# Shaping a nanobody to a DUF6894 protein from Devosia

How does a binder grip a surface that mixes charge with grease? The site on this DUF6894 domain-containing protein from Devosia spans helix, strand and loop, with acidic side chains and arginines lying among nonpolar ones. Covering nonpolar groups releases ordered water, whereas burying a polar group is costly unless it finds a partner.

The target sequence, possibly a single domain of the protein, is: MPLFYFDVRDGERLAPDNTGTDLPNASVAREEAARTLSEIAAEEIPRDGPDREFCIIVRDAVGTELFELCLTFHARSF

The starting nanobody is: EVQLQASGGGLVQPGGSLRLSCAASGIDISLLRMSWYRQAPGKQREVVATIGIFGTTKYQDSVEGRFTISRDMAKNTVYLQMNSLKPEDTAVYFCNARSILAYGVQYWGQGTQVTVSS

Predicted starting complex, target first:
Amino acid sequence: MPLFYFDVRDGERLAPDNTGTDLPNASVAREEAARTLSEIAAEEIPRDGPDREFCIIVRDAVGTELFELCLTFHARSF
Amino acid sequence: EVQLQASGGGLVQPGGSLRLSCAASGIDISLLRMSWYRQAPGKQREVVATIGIFGTTKYQDSVEGRFTISRDMAKNTVYLQMNSLKPEDTAVYFCNARSILAYGVQYWGQGTQVTVSS
């Protein structure tokens, strides 16, 4: 199975993926990135202020960036 | 092969300190949520401290202010500094790693015994 790498960004902070995950194809990698973003948001947003952006950049085995998924959270008080 | 090697346990007097280490091999800890758990005799295993992939820490109320979880990315190692130890801290301590990927795996280290008694 091909290797995919999921670098995670939270604003300016970057957590690089130095391990990789074997997945059948890029479509499955995209689904995994989306689920991972949802889980990161659930754990981080209750602790932070009104704005937050999390992104995952998915790379293939030769280092080509295939796509990026971002989740933006914005809260208002009344 | 992924392995978590926990060490640093021992016998210590009340008020003493210990530092536990959890060295990871076969996997980079950068995208792992790392936790320390403990299990006292006759009790359920419980989370004591957690450190996220961006360094955010979380502690069980009973240890907050006394225990500090930290990590050294260059050594691929997570630590638990335990200060002001009490007899109720006596337990087997386990390190745990969880991939942030939804289909990622969870890894457990072998336990290391911490005994606090006079």
């Amino acid at each position: 199975m091909p290797l995919f790498y999921f670098d995670v960004r939270d604003g300016e902070r970057l957590a690089p993926d130095n391990t990789g995950t074997d997945l059948p194809n890029a479509s499955v990698a995209r689904e995994e990135a989306a689920r991972t973003l949802s889980e990161i948001a659930a754990e981080e947003i209750p602790r932070d202020g009104p704005d937050r952006e999390f992104c995952i950049i998915v790379r293939d085995a030769v280092g080509t960036e295939l796509f990026e998924l971002c989740l933006t959270f914005h809260a208002r008080s009344f | 092969e992924v392995q978590l090697q926990a060490s640093g346990g021992g016998l210590v007097q009340p008020g003493g300190s210990l530092r536990l280490s959890c060295a990871a091999s076969g996997i980079d800890i950068s995208l792992l949520r790392m936790s320390w758990y403990r299990q006292a005799p006759g009790k359920q295993r419980e989370v004591v401290a957690t450190i996220g992939i961006f360094g955010t820490t979380k502690y069980q109320d009973s240890v907050e202010g006394r225990f500090t979880i930290s990590r050294d990315m260059a050594k691929n190692t997570v630590y638990l500094q335990m200060n002001s130890l009490k007899p109720e801290d006596t337990a087997v301590y386990f390190c745990n790693a969880r991939s942030i990927l939804a289909y990622g795996v969870q890894y457990w280290g072998q336990g290391t015994q911490v005994t606090v008694s006079s």

All structures and outcomes here come from computer prediction, not from measurement. Numbering is sequential along each chain rather than by an antibody scheme.

At the start, the nanobody's CDR1 loop lies along the target stretch from Ala15 to Thr19, CDR2 covers the strands around Val8, and CDR3 meets Phe6 and the helix bearing Arg35 and Thr36. Each mutant is built on and compared with the best design so far, called the template. Replaced residues always belong to the binder.

Mutant 1. Ser30Pro + Ile53Tyr + Leu101Phe alters all three loops. Ser30 hydrogen-bonds to the backbone of target Pro16, Ile53 rests on Val8, and Leu101 sits against Phe6 and Thr36. The mutant ranks worse. No reliable binding arrangement emerges, so the contacts cannot show which replacement is responsible.

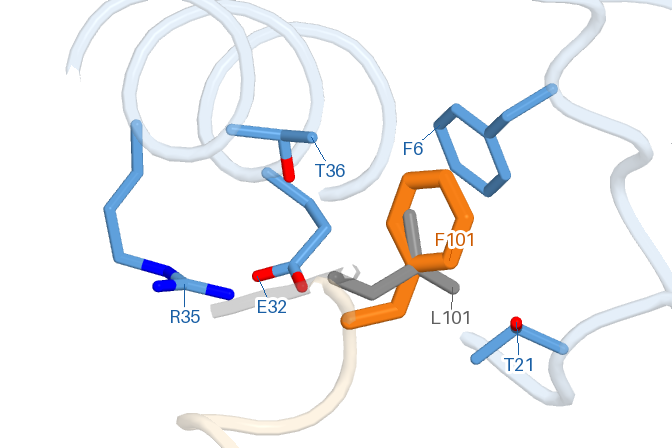
Leu101Phe with target Phe6, Thr21, Glu32, Arg35 and Thr36, the old side chain in gray, the new in orange and the target residues in blue. Only one of the repeated predictions is pictured each time, with dashes for its possible hydrogen bonds; only those that persist from model to model count as bonds in the text.

Mutant 2. Leu101Pro puts a ring in place of the CDR3 leucine that touches target Phe6 and Thr36. Computed binding holds level. Proline keeps Phe6 and trades Thr36 for Thr21 and Glu32. Binder Arg33 gains a salt bridge to target Glu39 while Asp28 and Ser30 lose hydrogen bonds, so gains and losses may cancel.

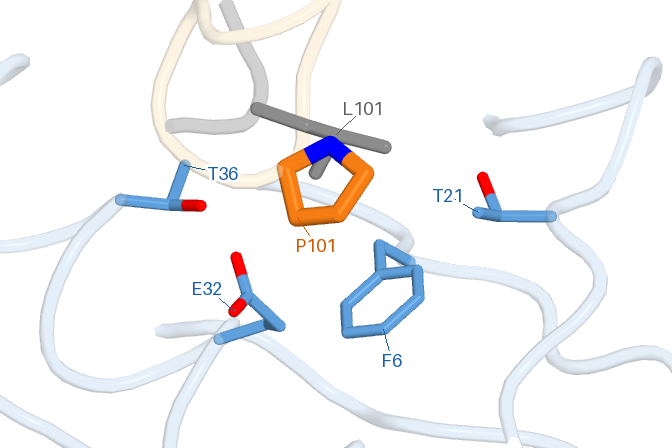
Leu101Pro with target Phe6, Thr21, Glu32 and Thr36.

Mutant 3. Ile27Val shortens a CDR1 residue that only grazes target Thr19. The ranking is essentially unchanged. Valine grazes the same threonine, and so marginal a contact probably contributes little.

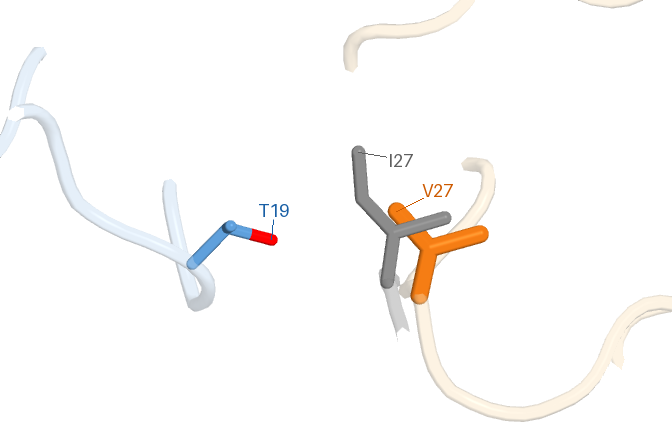
Ile27Val beside target Thr19.

Mutant 4. Ser30Ala removes the hydroxyl from the serine that bonds to the target's Pro16 backbone. The modelled interface neither improves nor deteriorates. Alanine just brushes Ala15 and Pro16, suggesting that the hydrogen bond is dispensable, perhaps because water can take its place.

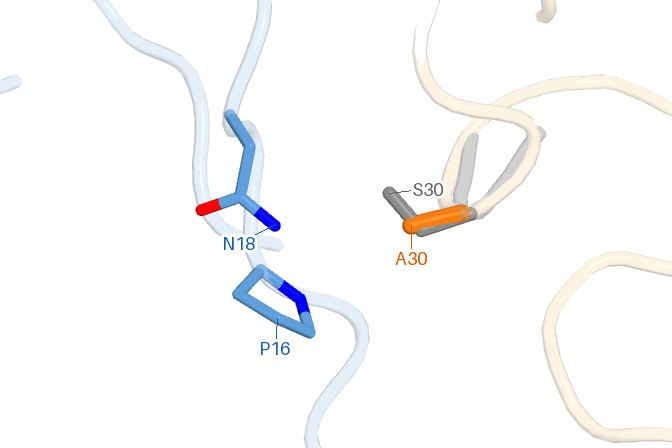
Ser30Ala near target Pro16 and Asn18.

Mutant 5. Leu31Trp enlarges the CDR1 side chain resting on target Val8, Ala15 and Asp17. Computed binding stays about the same. Tryptophan lies on Ala15, Pro16 and Asp17 and hydrogen-bonds to the Phe6 backbone. Losing the Val8 contact and binder Ser30's hydrogen bond may offset these gains.

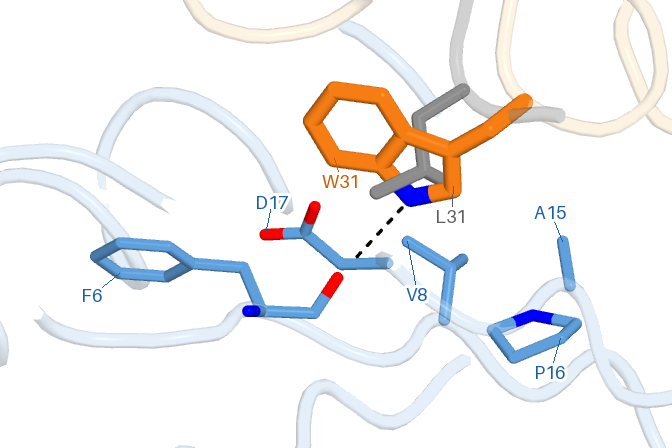
Leu31Trp among target Phe6, Val8, Ala15, Pro16 and Asp17.

Mutant 6. Ser30Leu + Phe54Ile + Leu101Phe changes the serine at target Pro16, the leucine at Phe6 and Thr36, and the CDR2 ring spread over Val8, Arg9, Asp10, Arg13, Leu14 and Ala15. It ranks alongside the template. The nanobody shifts: Leu30 takes over much of the strand patch, Ile54 moves toward target Glu44 and Pro46, and Phe101 lies against Phe6, Val8, Thr36 and Ile56. A different nonpolar residue covering the strands may be what compensates.

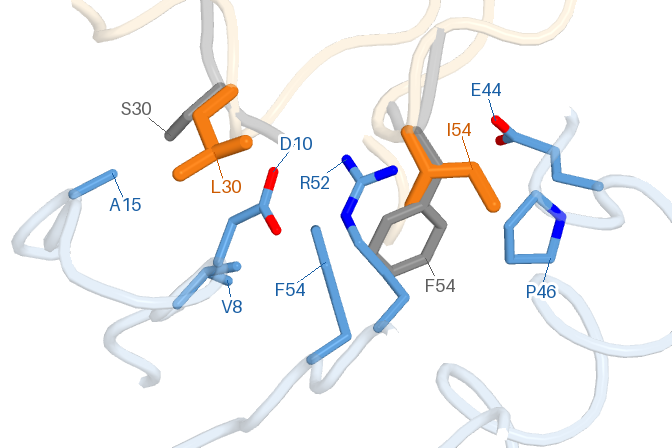
Phe54Ile and Ser30Leu, with the old binder overlaid on the new pose, near target Val8, Asp10, Ala15, Glu44 and Pro46.

Mutant 7. In Asp28Asn + Ile53Leu + Ala102Pro, the original aspartate engages target Asn18 and Thr19, and the isoleucine touches Val8. The alanine lies on Arg35 and makes backbone hydrogen bonds with Glu32 and Thr36. Computed binding goes down, and the prediction settles on no trustworthy placement. Proline lacks a backbone NH and could disrupt those bonds, but its effect is not isolated.

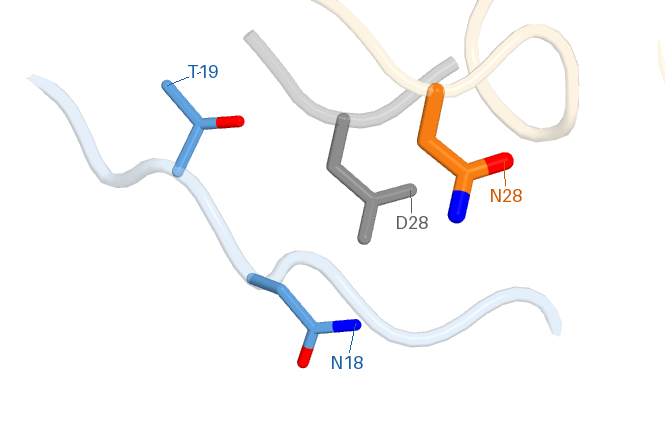
Asp28Asn with target Asn18 and Thr19.

Mutant 8. Leu101Gln places an amide where leucine meets target Phe6 and Thr36. The modelled interface deteriorates. Glutamine touches only Phe6, and binder Phe54 loses contact with target Arg9. The likely cost is a polar group stripped of water with no hydrogen bond in return.

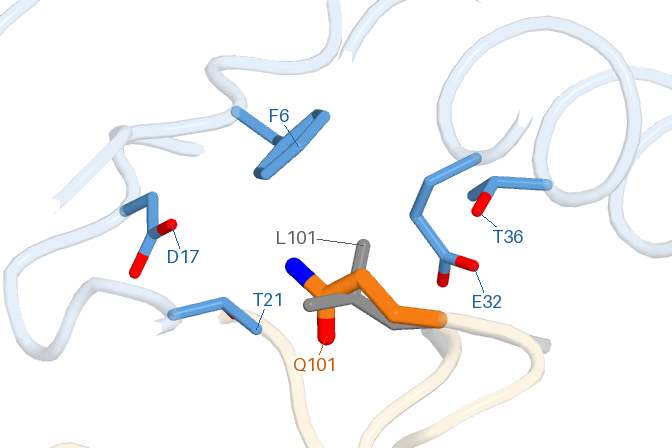
Leu101Gln among target Phe6, Asp17, Thr21, Glu32 and Thr36.

Mutant 9. Leu31Tyr + Phe54Leu + Ala102Val replaces the leucine and phenylalanine that share target Val8 and Ala15, plus the alanine bonded to the helix. This combination ranks worse. Tyr31 hydrogen-bonds to the backbone of Pro16 and Asn18, Leu54 reaches Asp10, Arg13, Glu44 and the target's own Phe54, and Val102 touches Thr21. Neither position 31 nor 54 now covers Val8 or Ala15, a plausible cause, though no single replacement can be blamed.

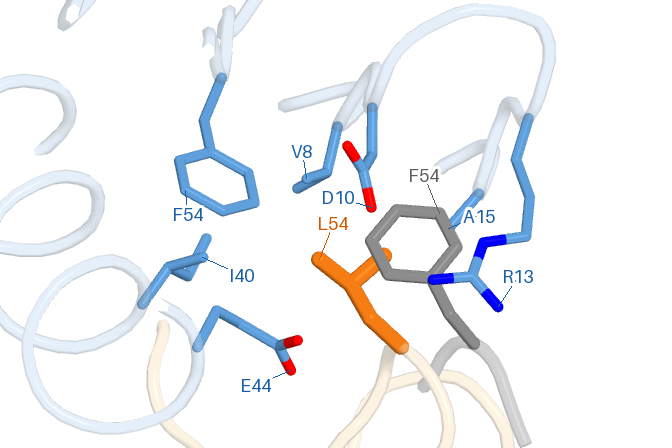
Phe54Leu with target Val8, Asp10, Arg13, Ala15, Glu44 and Phe54.

Mutant 10. Leu31Glu + Leu101Ile changes two leucines, one on target Val8, Ala15 and Asp17, the other on Phe6 and Thr36. Computed binding shows no real change. Glu31 comes near the like-charged Asp17 but hydrogen-bonds to Asn18 and Thr19, which may compensate. Ile101 keeps leucine's partners and adds Glu32.

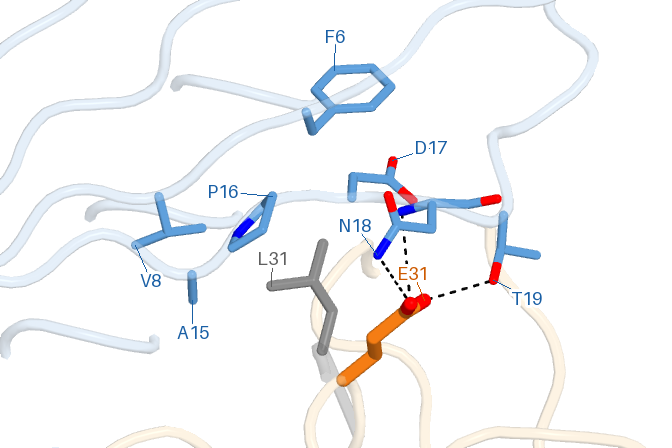
Leu31Glu with target Val8, Ala15, Asp17, Asn18 and Thr19.

Mutant 11. Leu101Asn substitutes a short amide for the leucine against target Phe6 and Thr36. Down goes computed binding. Asparagine hydrogen-bonds to Thr21 but leaves both former partners. Taken with glutamine, this suggests that position 101 needs nonpolar surface, which a hydrogen bond does not replace.

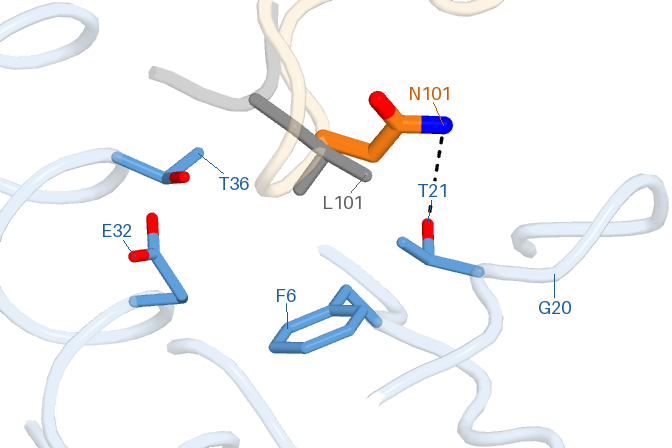
Leu101Asn near target Phe6, Gly20, Thr21, Glu32 and Thr36.

Mutant 12. Leu31Val + Phe54Trp + Leu101His alters the leucine and phenylalanine over target Val8 and Ala15, along with the leucine on Phe6. The modelled interface deteriorates, leaving no dependable pose to inspect. A polar histidine at 101 fits the pattern of the amides, but the other replacements may also contribute.

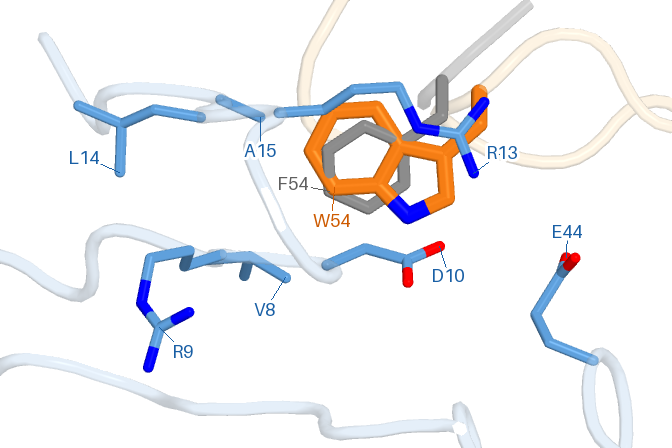
Phe54Trp with target Val8, Arg9, Asp10, Arg13, Leu14 and Ala15.

Mutant 13. Ile27Leu moves the branch in the side chain that skims target Thr19. The mutant ranks about equally with the template. Leucine sits more firmly on Thr19, yet, as with valine, this peripheral contact seems to matter little.

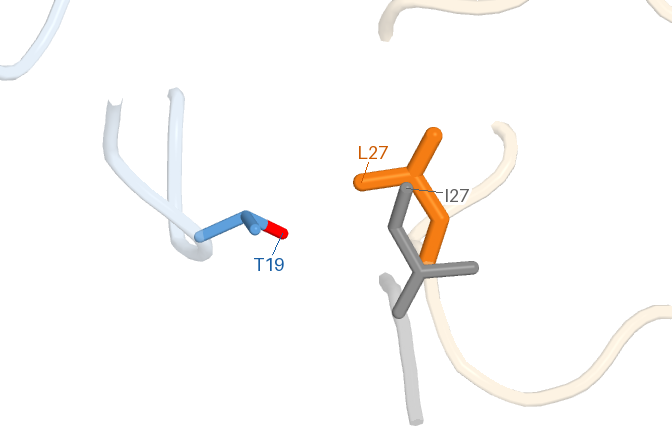
Ile27Leu beside target Thr19.

Mutant 14. Ile100Val + Leu101Ile + Ala102Gln rewrites part of CDR3. Ile100 rests on target Thr36 and Ile40, Leu101 on Phe6 and Thr36, and Ala102 engages Glu32, Arg35 and Thr36. Computed binding goes up, and this becomes the template. Val100 only skims Arg35 and Thr36, Ile101 keeps Phe6 and makes a backbone hydrogen bond with Arg35, and Gln102 lies against Thr21. The loop may be better seated, but the contacts do not clearly explain the gain or assign it to one replacement.

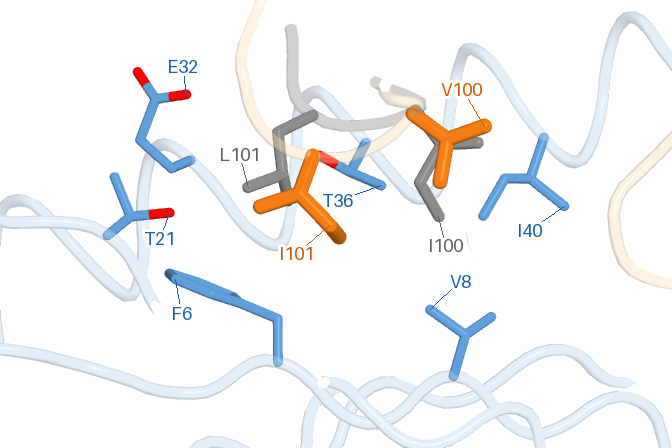
Leu101Ile and Ile100Val with target Phe6, Val8, Thr21, Glu32, Thr36 and Ile40.

Mutant 15. Gly52Leu adds a side chain at a CDR2 position with no consistent target contact. The modelled interface improves, and Leu52 is carried forward. It lies against target Glu43 and Glu44. Glutamate has a nonpolar stem beneath its charged tip, and leucine probably fills a gap beside these stems.

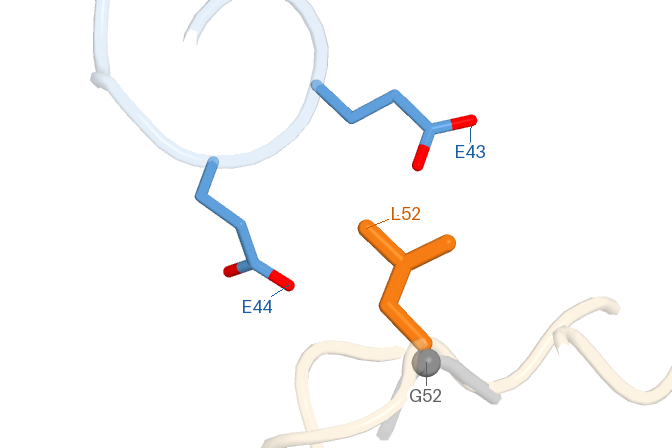
Gly52Leu against target Glu43 and Glu44.

Mutant 16. Asp28Lys + Phe54Leu + Tyr103His replaces the aspartate bonded to target Asn18, the ring on the strands, and the tyrosine on Arg35. The ranking stays much as it is. Lys28 touches Asn18 without a hydrogen bond, while His103 gains one to Arg35. Leu54 keeps most of the strand contacts, including Val8, which may be why this combination is tolerated and mutant 9 is not.

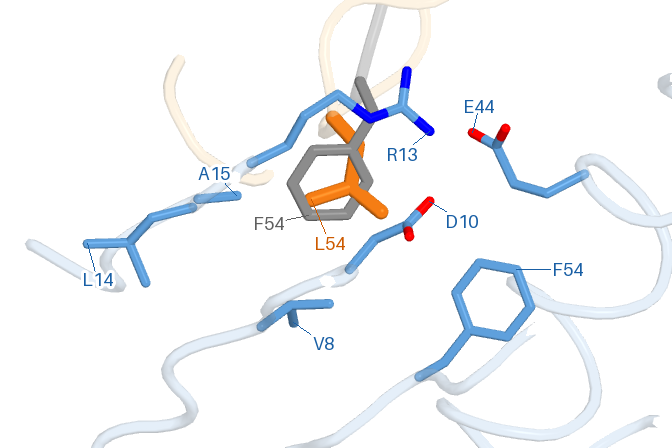
Phe54Leu with target Val8, Asp10, Arg13, Leu14 and Ala15.

Mutant 17. Arg33Thr + Tyr103Arg removes a CDR1 arginine that forms salt bridges with target Glu39 and Glu43, and replaces the tyrosine lying on Arg35. It ranks better and becomes the template. Thr33 scarcely reaches Glu43, Arg103 lies against Arg35 despite their like charges, and binder Leu31 gains contact with target Pro16. Arginines can stack, and exposed salt bridges are often worth little, but these contacts do not account for the gain, and neither replacement is tested alone.

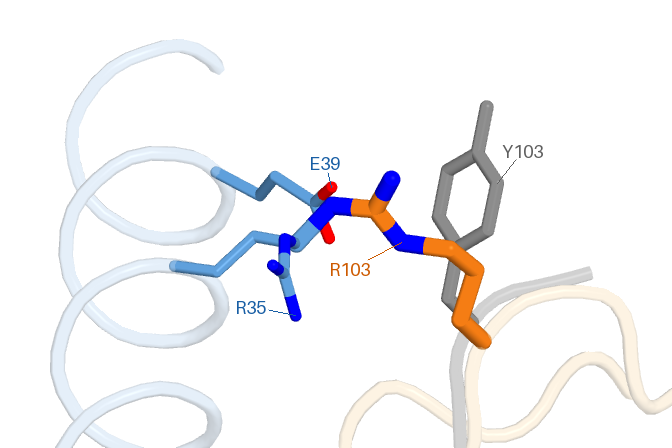
Tyr103Arg with target Arg35 and Glu39.

Mutant 18. Leu32Lys puts a charge at a CDR1 position that makes no lasting contact with the target. Computed binding is about level, and the template stands. Lysine only brushes target Thr19, and binder Gln102 loses a hydrogen bond to Thr21. The new charge apparently finds no useful partner.

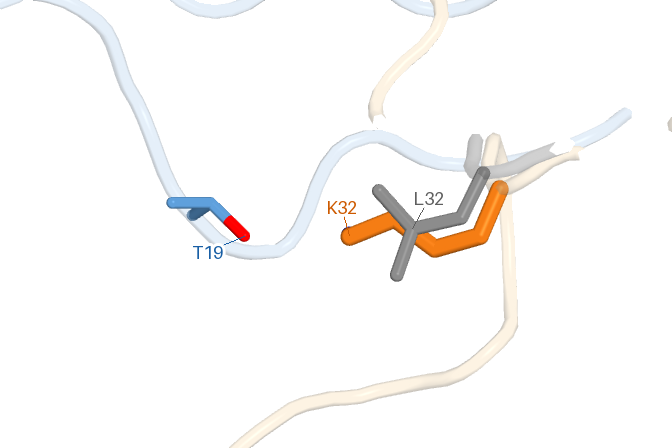
Leu32Lys near target Thr19.

The best design is mutant 17, which carries Arg33Thr + Gly52Leu + Ile100Val + Leu101Ile + Ala102Gln + Tyr103Arg. It ranks far better than the starting nanobody, although its interface is predicted with only moderate confidence.

Its sequence is: EVQLQASGGGLVQPGGSLRLSCAASGIDISLLTMSWYRQAPGKQREVVATILIFGTTKYQDSVEGRFTISRDMAKNTVYLQMNSLKPEDTAVYFCNARSVIQRGVQYWGQGTQVTVSS

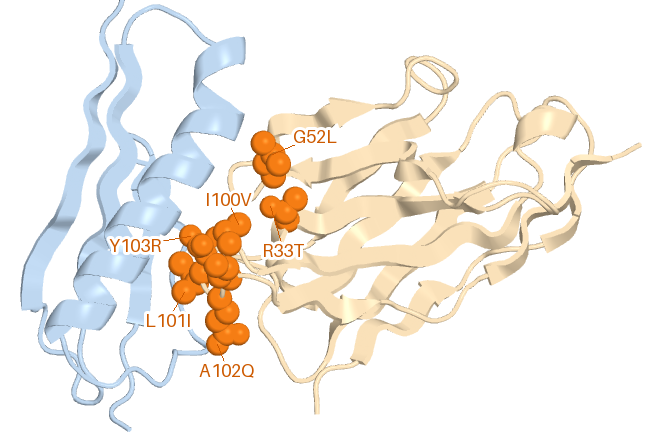
The final complex, with the target in pale blue, the binder in pale orange and the side chains that differ from the start as orange spheres.

What does this target want? The predictions favor a nonpolar side chain at binder position 101 against target Phe6, and leucine over glycine at 52, beside Glu43. These are the clearest lessons, since single replacements isolate them. The strands around Val8 and Ala15 appear to need nonpolar cover, supplied by binder Phe54, Ile53 and Leu31, though position 31 tolerates considerable variety.

Polar contacts surround this core in the final model: binder Gln102 with target Thr21, the Val100 backbone with Thr36, Thr56 with Glu44, and Arg98 in a salt bridge with Glu43. Val100, Ile101 and Gln102 are favored as a set, as are Thr33 and Arg103, while positions 27, 30 and 32 are indifferent to the single replacements tried. The predictions argue against amides at 101 and, less certainly, against leaving Val8 and Ala15 uncovered or putting proline at 30 or 102. They give no reason to add a hydrogen bond at the expense of nonpolar contact with Phe6.